Mutations in a minibinder against a Chryseobacterium BON domain-containing protein

A leucine on the side of a helix, flanked by acidic residues and lysines, marked the site on this Chryseobacterium BON domain-containing protein. Beside the helix ran an exposed β-strand edge. All structures and outcomes below are model predictions, untested by experiment.

Target sequence: MENITVKSPDSLSKTDDEIAEEILKTFKSNALIPENKIKVIVENGQVTLEGELPWDYQREITKNAIRYLPGVKEIINHIKITSEIMDDIKQKDIEHAMNMNWALYNSDIHIQVSCATVILTGTVNSWYQKEEAGHIAWKTPGIKHVDNRLLVDYEYSNNSLSS

Starting binder sequence: PEFENEDFSSEELRRKALEALEDGEELGRERGFEAFAAMLIKGVVIVFLKNDESYGIVLVDLDTGVIVYSRSQKKFKSEEEFIRAIVKSFLNN

The two are predicted to dock like this:
Amino acid sequence: MENITVKSPDSLSKTDDEIAEEILKTFKSNALIPENKIKVIVENGQVTLEGELPWDYQREITKNAIRYLPGVKEIINHIKITSEIMDDIKQKDIEHAMNMNWALYNSDIHIQVSCATVILTGTVNSWYQKEEAGHIAWKTPGIKHVDNRLLVDYEYSNNSLSS
Amino acid sequence: PEFENEDFSSEELRRKALEALEDGEELGRERGFEAFAAMLIKGVVIVFLKNDESYGIVLVDLDTGVIVYSRSQKKFKSEEEFIRAIVKSFLNN
């Protein structure tokens, strides 16, 4: 027996369409919310925010402008700050440089970039590989610090590439 | 789809509205919907969406650039019934 529950909208509560209209009105009337393209998804009273804003306080103002609107049950804030976007670009650049380097074949390197800091984790076969990975990370424009946590295991083999 | 309701007052407004329609169509497709109609009311482009199960909208504010998607929680007998309900709600706000 299947228990499928379909909830009809409550005639005395806000529908998702009404929430959407109120969000537009709220953003239009609030001078503190920046004139940036913000994408909003309203589903069953859950509001998801997407976009890019320069500063964290703008991301917070945007969330707070709508958090108490009738019918809003939850806000998921996926707005990214410009510095976070730049960190993601640097991470992809470092990943690409690692993949193109012959010295790093057969190694397992995980790369994480945050606030211009690179964290390297995983396993390599030699100190030379550990040093080479660190150099690649340091050479990436805009990186201010590299935390090289790579483990050296002279018997290690990265079988993810052997299939 | 083409706009159903107005001649545009300027070429700039027409360009912005067509861009907004394109953005709304794209967002609708990302959510699994097909756009079937559009209107411009009070500076907001309303893109009307449907799929096999339900109706939805995308609202694009031409002044702020904000895009809002929502799916209707009600069932409607026709596209016209849906459009009429949304327009009534929008004009009452």

The 93-residue binder paired its fourth strand with the target's edge, through backbone hydrogen bonds from binder I67 and Y69 to target I38, V40 and V42. Its sheet covered the leucine, target L24. Its first helix faced target K37, K39, I41 and E43, and its second faced target D17 and E21. Each variant was made from, and compared with, the working design, meaning the best binder up to that point.

Together, E30D, D61R, K74Q and N93H rendered the binder far less sticky toward the target in the model. No reliable pose emerged. Binder E30 had formed a salt bridge with target K39, D61 had touched target L24 and paired with K28, and N93 had hydrogen-bonded to target E21; binder K74 had no lasting contact. An arginine facing a lysine could be repulsive, but no single mutation could be blamed.

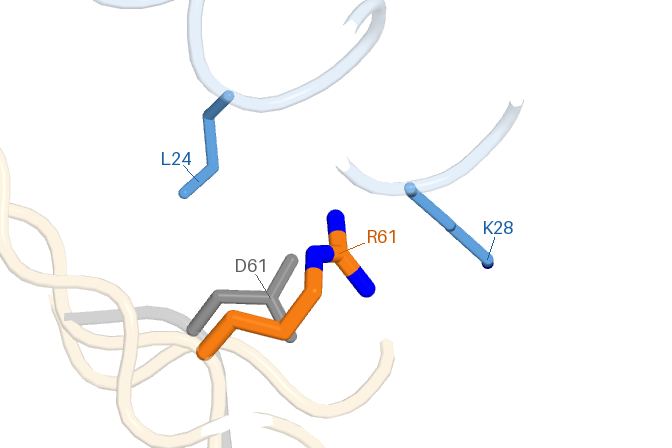
D61R beside target L24 and K28, with the old side chain gray, the new one orange and target residues blue. In every panel, a dashed line is a polar contact in that particular model; the text goes by what most predictions agree on, which may be fewer bonds.

Under the F90I variant, interaction with the target was predicted to be disfavoured. F90, in the binder's second helix, had rested against target E21. The isoleucine met target L32 instead, in a different pose, suggesting that the aromatic ring helped seat the binder.

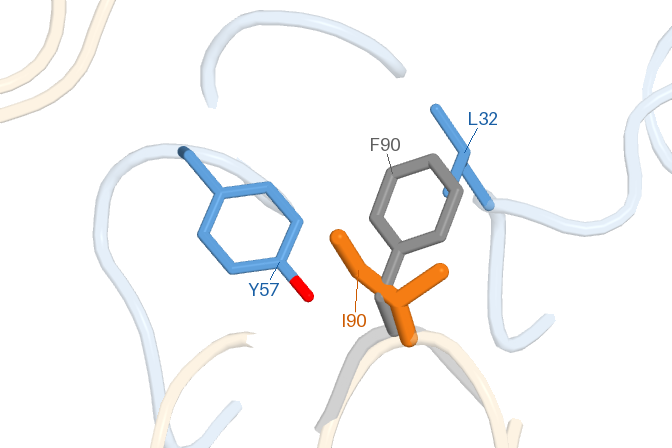
F90I with target L32 and Y57, the old binder laid onto the new pose.

When S72N was introduced, predicted binding weakened. The binder's loop serine had only grazed target D17, whereas asparagine packed against it and formed a hydrogen bond. Neighbouring binder Q73 traded its packing on target D16 for a hydrogen bond. These contacts did not readily explain the decline.

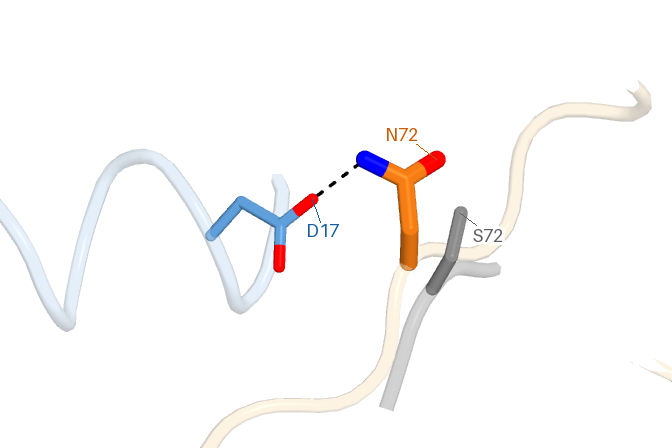
S72N beside target D17.

R31H was expected to weaken binding. The arginine, in the binder's first helix, had formed a salt bridge with target E43, and the variant could not be placed with confidence. Histidine is shorter, stiffer and mostly uncharged, so reach, shape or charge could have been responsible.

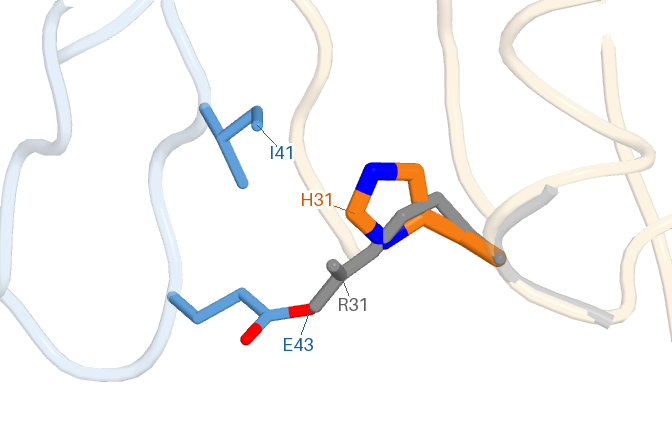
R31H near target I41 and E43.

The L27T variant was thought to leave the binder less able to bind, and its pose was uncertain. L27, in the same helix, had lain across target K39 and I41. Threonine probably covered less of this nonpolar patch, and its β-branching also suits helices poorly.

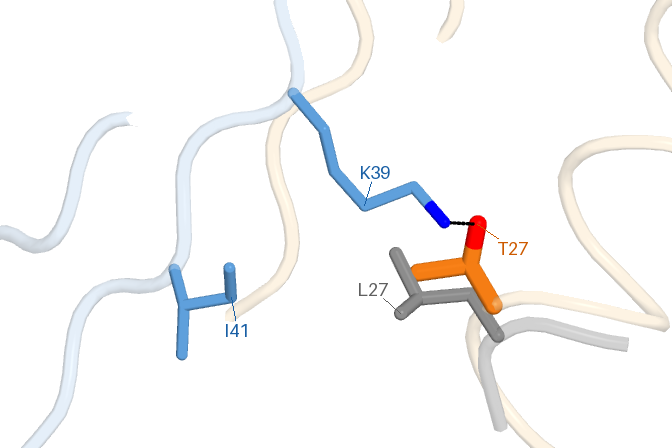
L27T near target K39 and I41.

Predicted affinity after I86F stood far below that of the working design. The isoleucine, in the binder's second helix, had packed against target D17, and phenylalanine gave no dependable pose. A rigid, nonpolar ring may have been hard to accommodate against this acidic surface.

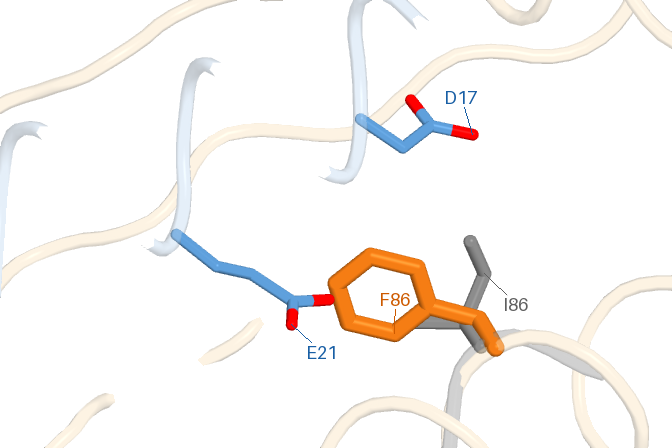
I86F near target D17 and E21, the variant laid onto the earlier design's pose.

D61S rendered the modelled binder no more or less sticky. Serine at this position in the binder's third strand kept the contact with target L24 but lost the salt bridge to K28. That bridge seemed dispensable, perhaps because binder D63 also paired with K28. The starting binder remained the working design.

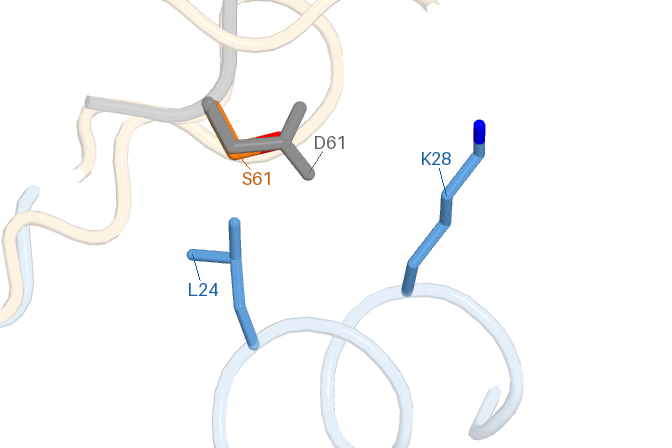
D61S beside target L24 and K28.

Under the I67S variant, predicted interaction was strongly favoured, and it became the working design. Serine kept the same backbone hydrogen bonds from the binder's fourth strand to target I38 and V40. The only new contact brought binder E30 near the like-charged target E50, which could hardly explain the gain. A smaller side chain may have let the paired strands settle more comfortably.

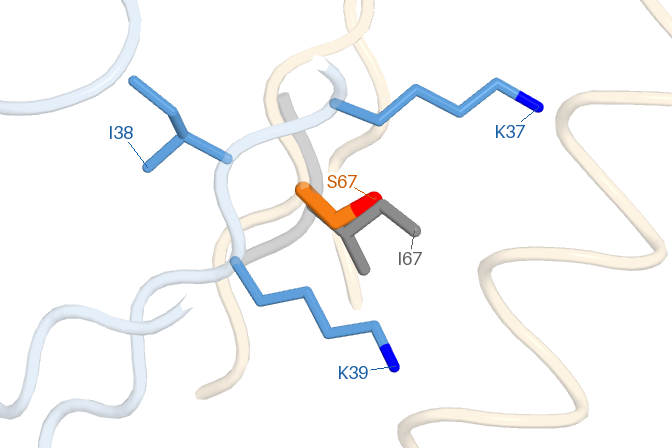
I67S beside target K37, I38 and K39.

When I86R was added, predicted binding improved, and the mutation was carried forward. Arginine still packed against target D17 and now formed salt bridges with D17 and E21. Binder L59 lost contact with target A20, and binder S89 and F90 lost their hydrogen bond and packing, respectively, with E21. Unlike phenylalanine, a flexible, positive side chain complemented the acidic patch, which apparently outweighed those losses.

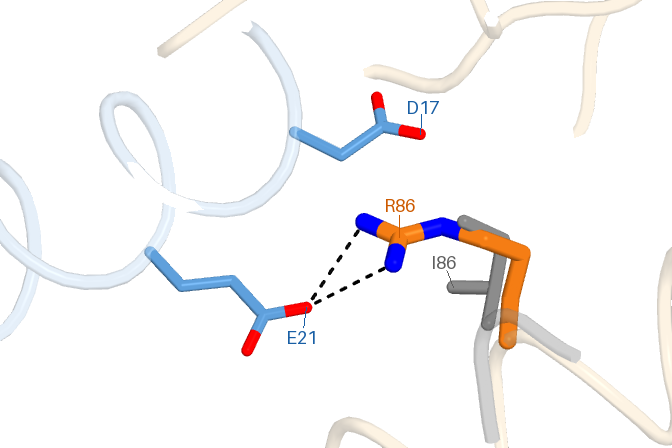
I86R beside target D17 and E21.

K77E was expected to leave binding about as it was, and was not kept. Neither lysine nor glutamate in this binder loop held a lasting contact with the target, consistent with a charge reversal having little effect.

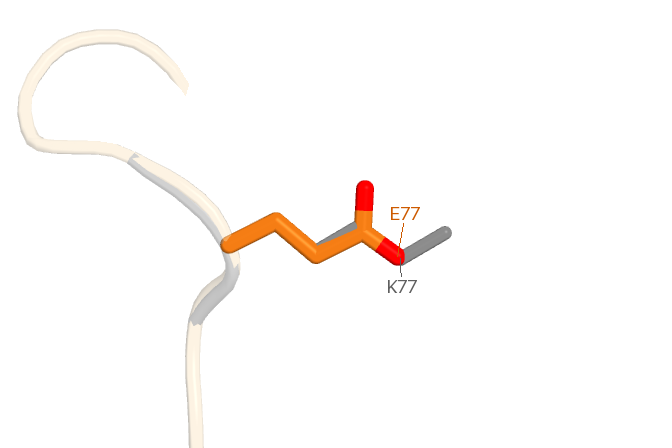
K77E, the old binder laid onto the new pose, with no target residue close enough to draw.

The variant combining V44I, L59F, Y69T and S89A was thought to be less able to bind. Binder I44 still touched target L24, F59 still touched E21 and L24, and A89, like serine, only brushed E21. Binder T69 kept the strand pairing but lost the tyrosine's packing on target I41 and E43. Binder L27 also left target I41, and binder E30 left K39 and E50, while binder S72 gained a hydrogen bond to target D17. Uncovering I41 was a plausible cost, although Y69T was not tested alone.

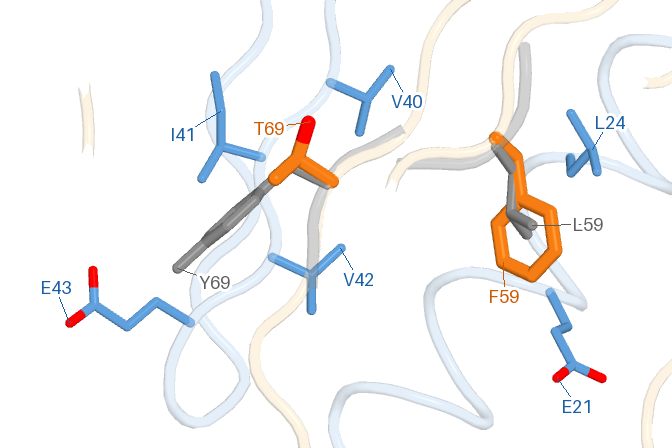
Y69T and L59F with target E21, L24, V40, I41, V42 and E43.

Predicted affinity after R31M stood level with that of the working design, which was retained. Binder R31 now packed on target I41 as well as pairing with E43, and methionine preserved only the packing. Set beside the earlier histidine result, this suggested that a long, flexible side chain mattered more than charge.

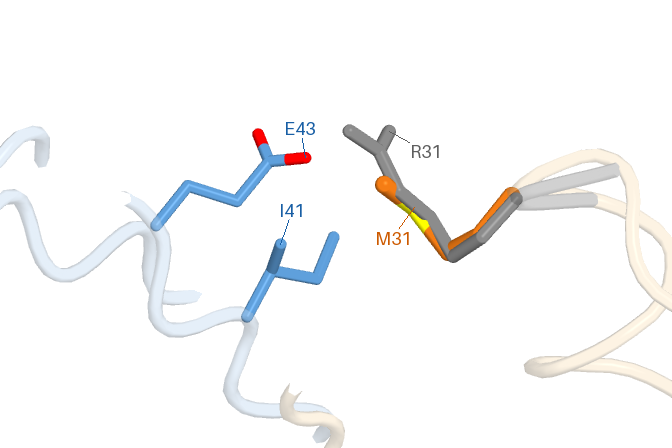
R31M beside target I41 and E43.

Together, K16R, A37S, I57T and V68I rendered the modelled binder stickier, and all were carried forward. Binder positions 16 and 37 made no lasting target contact before or after, and T57 gained only a faint one with target D17. In the fourth strand, I68 kept the valine's contacts with target A20, L24 and V40 and also reached I23. Binder V66 gained packing on target I38, and binder F90 and N93 on target E21, while binder L59 left target L24. Fuller packing between the target's helix and strand was an attractive explanation, but V68I was not isolated.

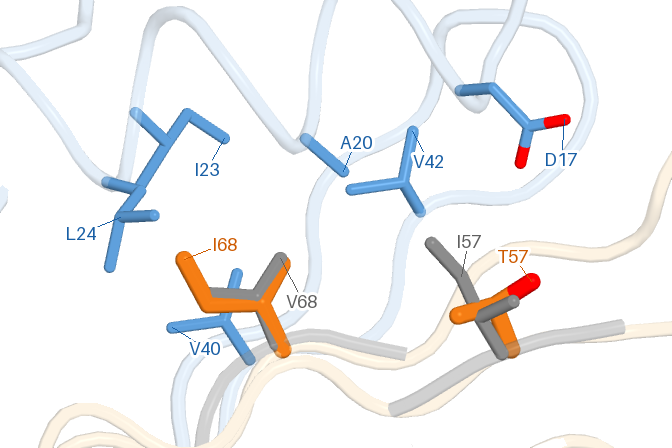
V68I and I57T with target D17, A20, I23, L24, V40 and V42.

Under the S89H variant, predicted interaction was essentially unaffected, and the serine stayed. It had scarcely reached target E21 from the binder's second helix, whereas histidine hydrogen-bonded to E21 and packed against D17 and E18. The added contacts brought no clear benefit, possibly because they competed with water.

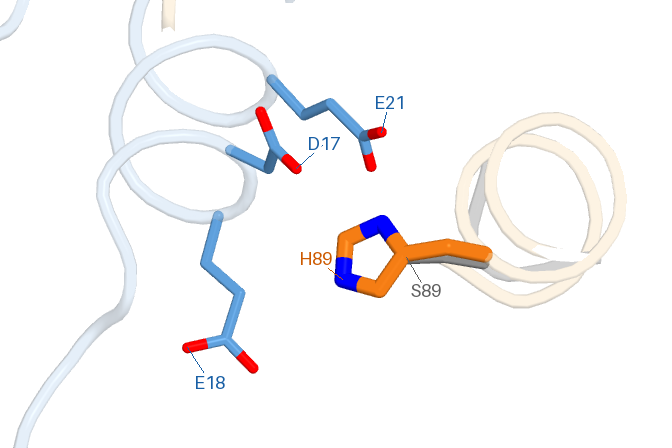
S89H beside target D17, E18 and E21.

When E19D was introduced, predicted binding stayed about the same, and the mutation was not adopted. The glutamate in the binder's first helix had formed a salt bridge with target K37, which the shorter aspartate did not sustain. Binder D23 also paired with K37 and may have sufficed.

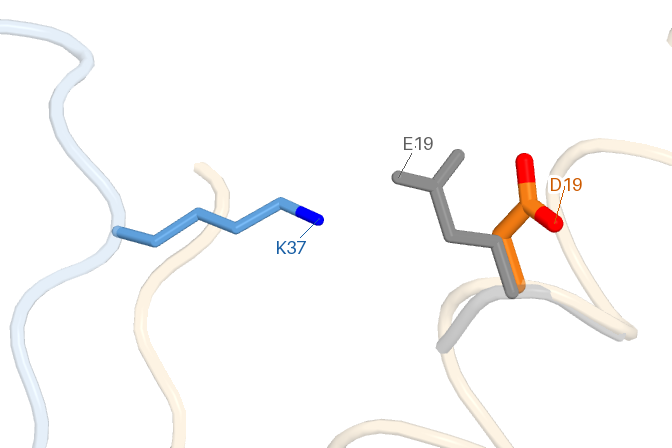
E19D near target K37.

The combination of D23F, L59N, S72D and F90W was expected to weaken binding greatly. Binder F23 gave up the salt bridge with target K37 and lay against K39. Binder N59 lost the packing on target A20 and E21 and only grazed L24, D72 set a negative charge beside target D17, and W90 touched target L24 instead of E21. Binder E26, L27 and V66 also lost their contacts with target K39, I41 and I38, respectively. Charge repulsion and poorer nonpolar packing probably contributed, but their shares could not be separated.

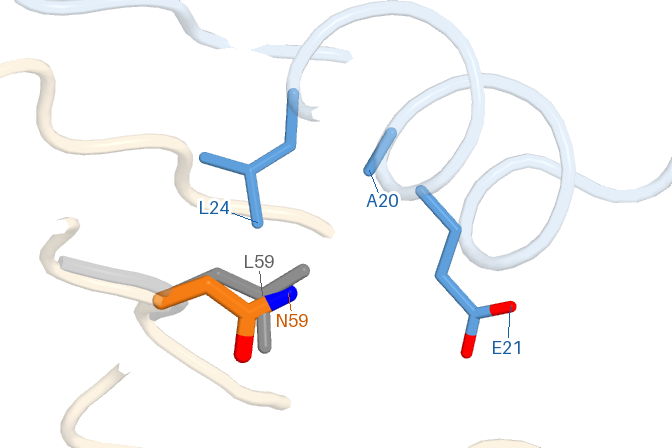
L59N near target A20, E21 and L24.

The best design overall carried I67S, I86R, K16R, A37S, I57T and V68I. It had a confidently modelled interface and was predicted to bind far better than the starting binder.

Final binder sequence: PEFENEDFSSEELRRRALEALEDGEELGRERGFEAFSAMLIKGVVIVFLKNDESYGTVLVDLDTGVSIYSRSQKKFKSEEEFIRARVKSFLNN

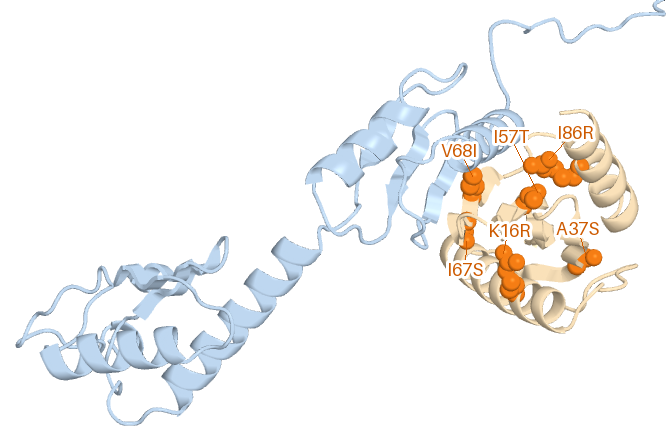
The final complex, with the target pale blue, the binder pale orange and side chains that differ from the start shown as orange spheres.

The predictions favoured a binder that extended the target's sheet, with positions 67 and 69 hydrogen-bonding to the backbone of target I38, V40 and V42, and with serine preferred over isoleucine at 67. Nonpolar binder residues V44, L59, V66 and I68 covered the patch around target A20, I23, L24 and F27. Binder L27, Y69 and a long, flexible residue at 31 covered target I41. Target D17 and E21 were best met by arginine at binder position 86, with phenylalanine kept at 90. Acidic binder residues faced target K28, K37 and K39, although the salt bridges from positions 19 and 61, like that from 31 to target E43, each appeared expendable.

The predictions argued against phenylalanine at binder position 86, isoleucine at 90, threonine at 27, histidine at 31 and asparagine at 72. Like charges facing target D17 or K28, a polar residue at binder position 59 and loss of the ring at 69 were also suspect, but appeared only alongside other mutations. Extra polar contacts at the rim did not by themselves improve predicted binding.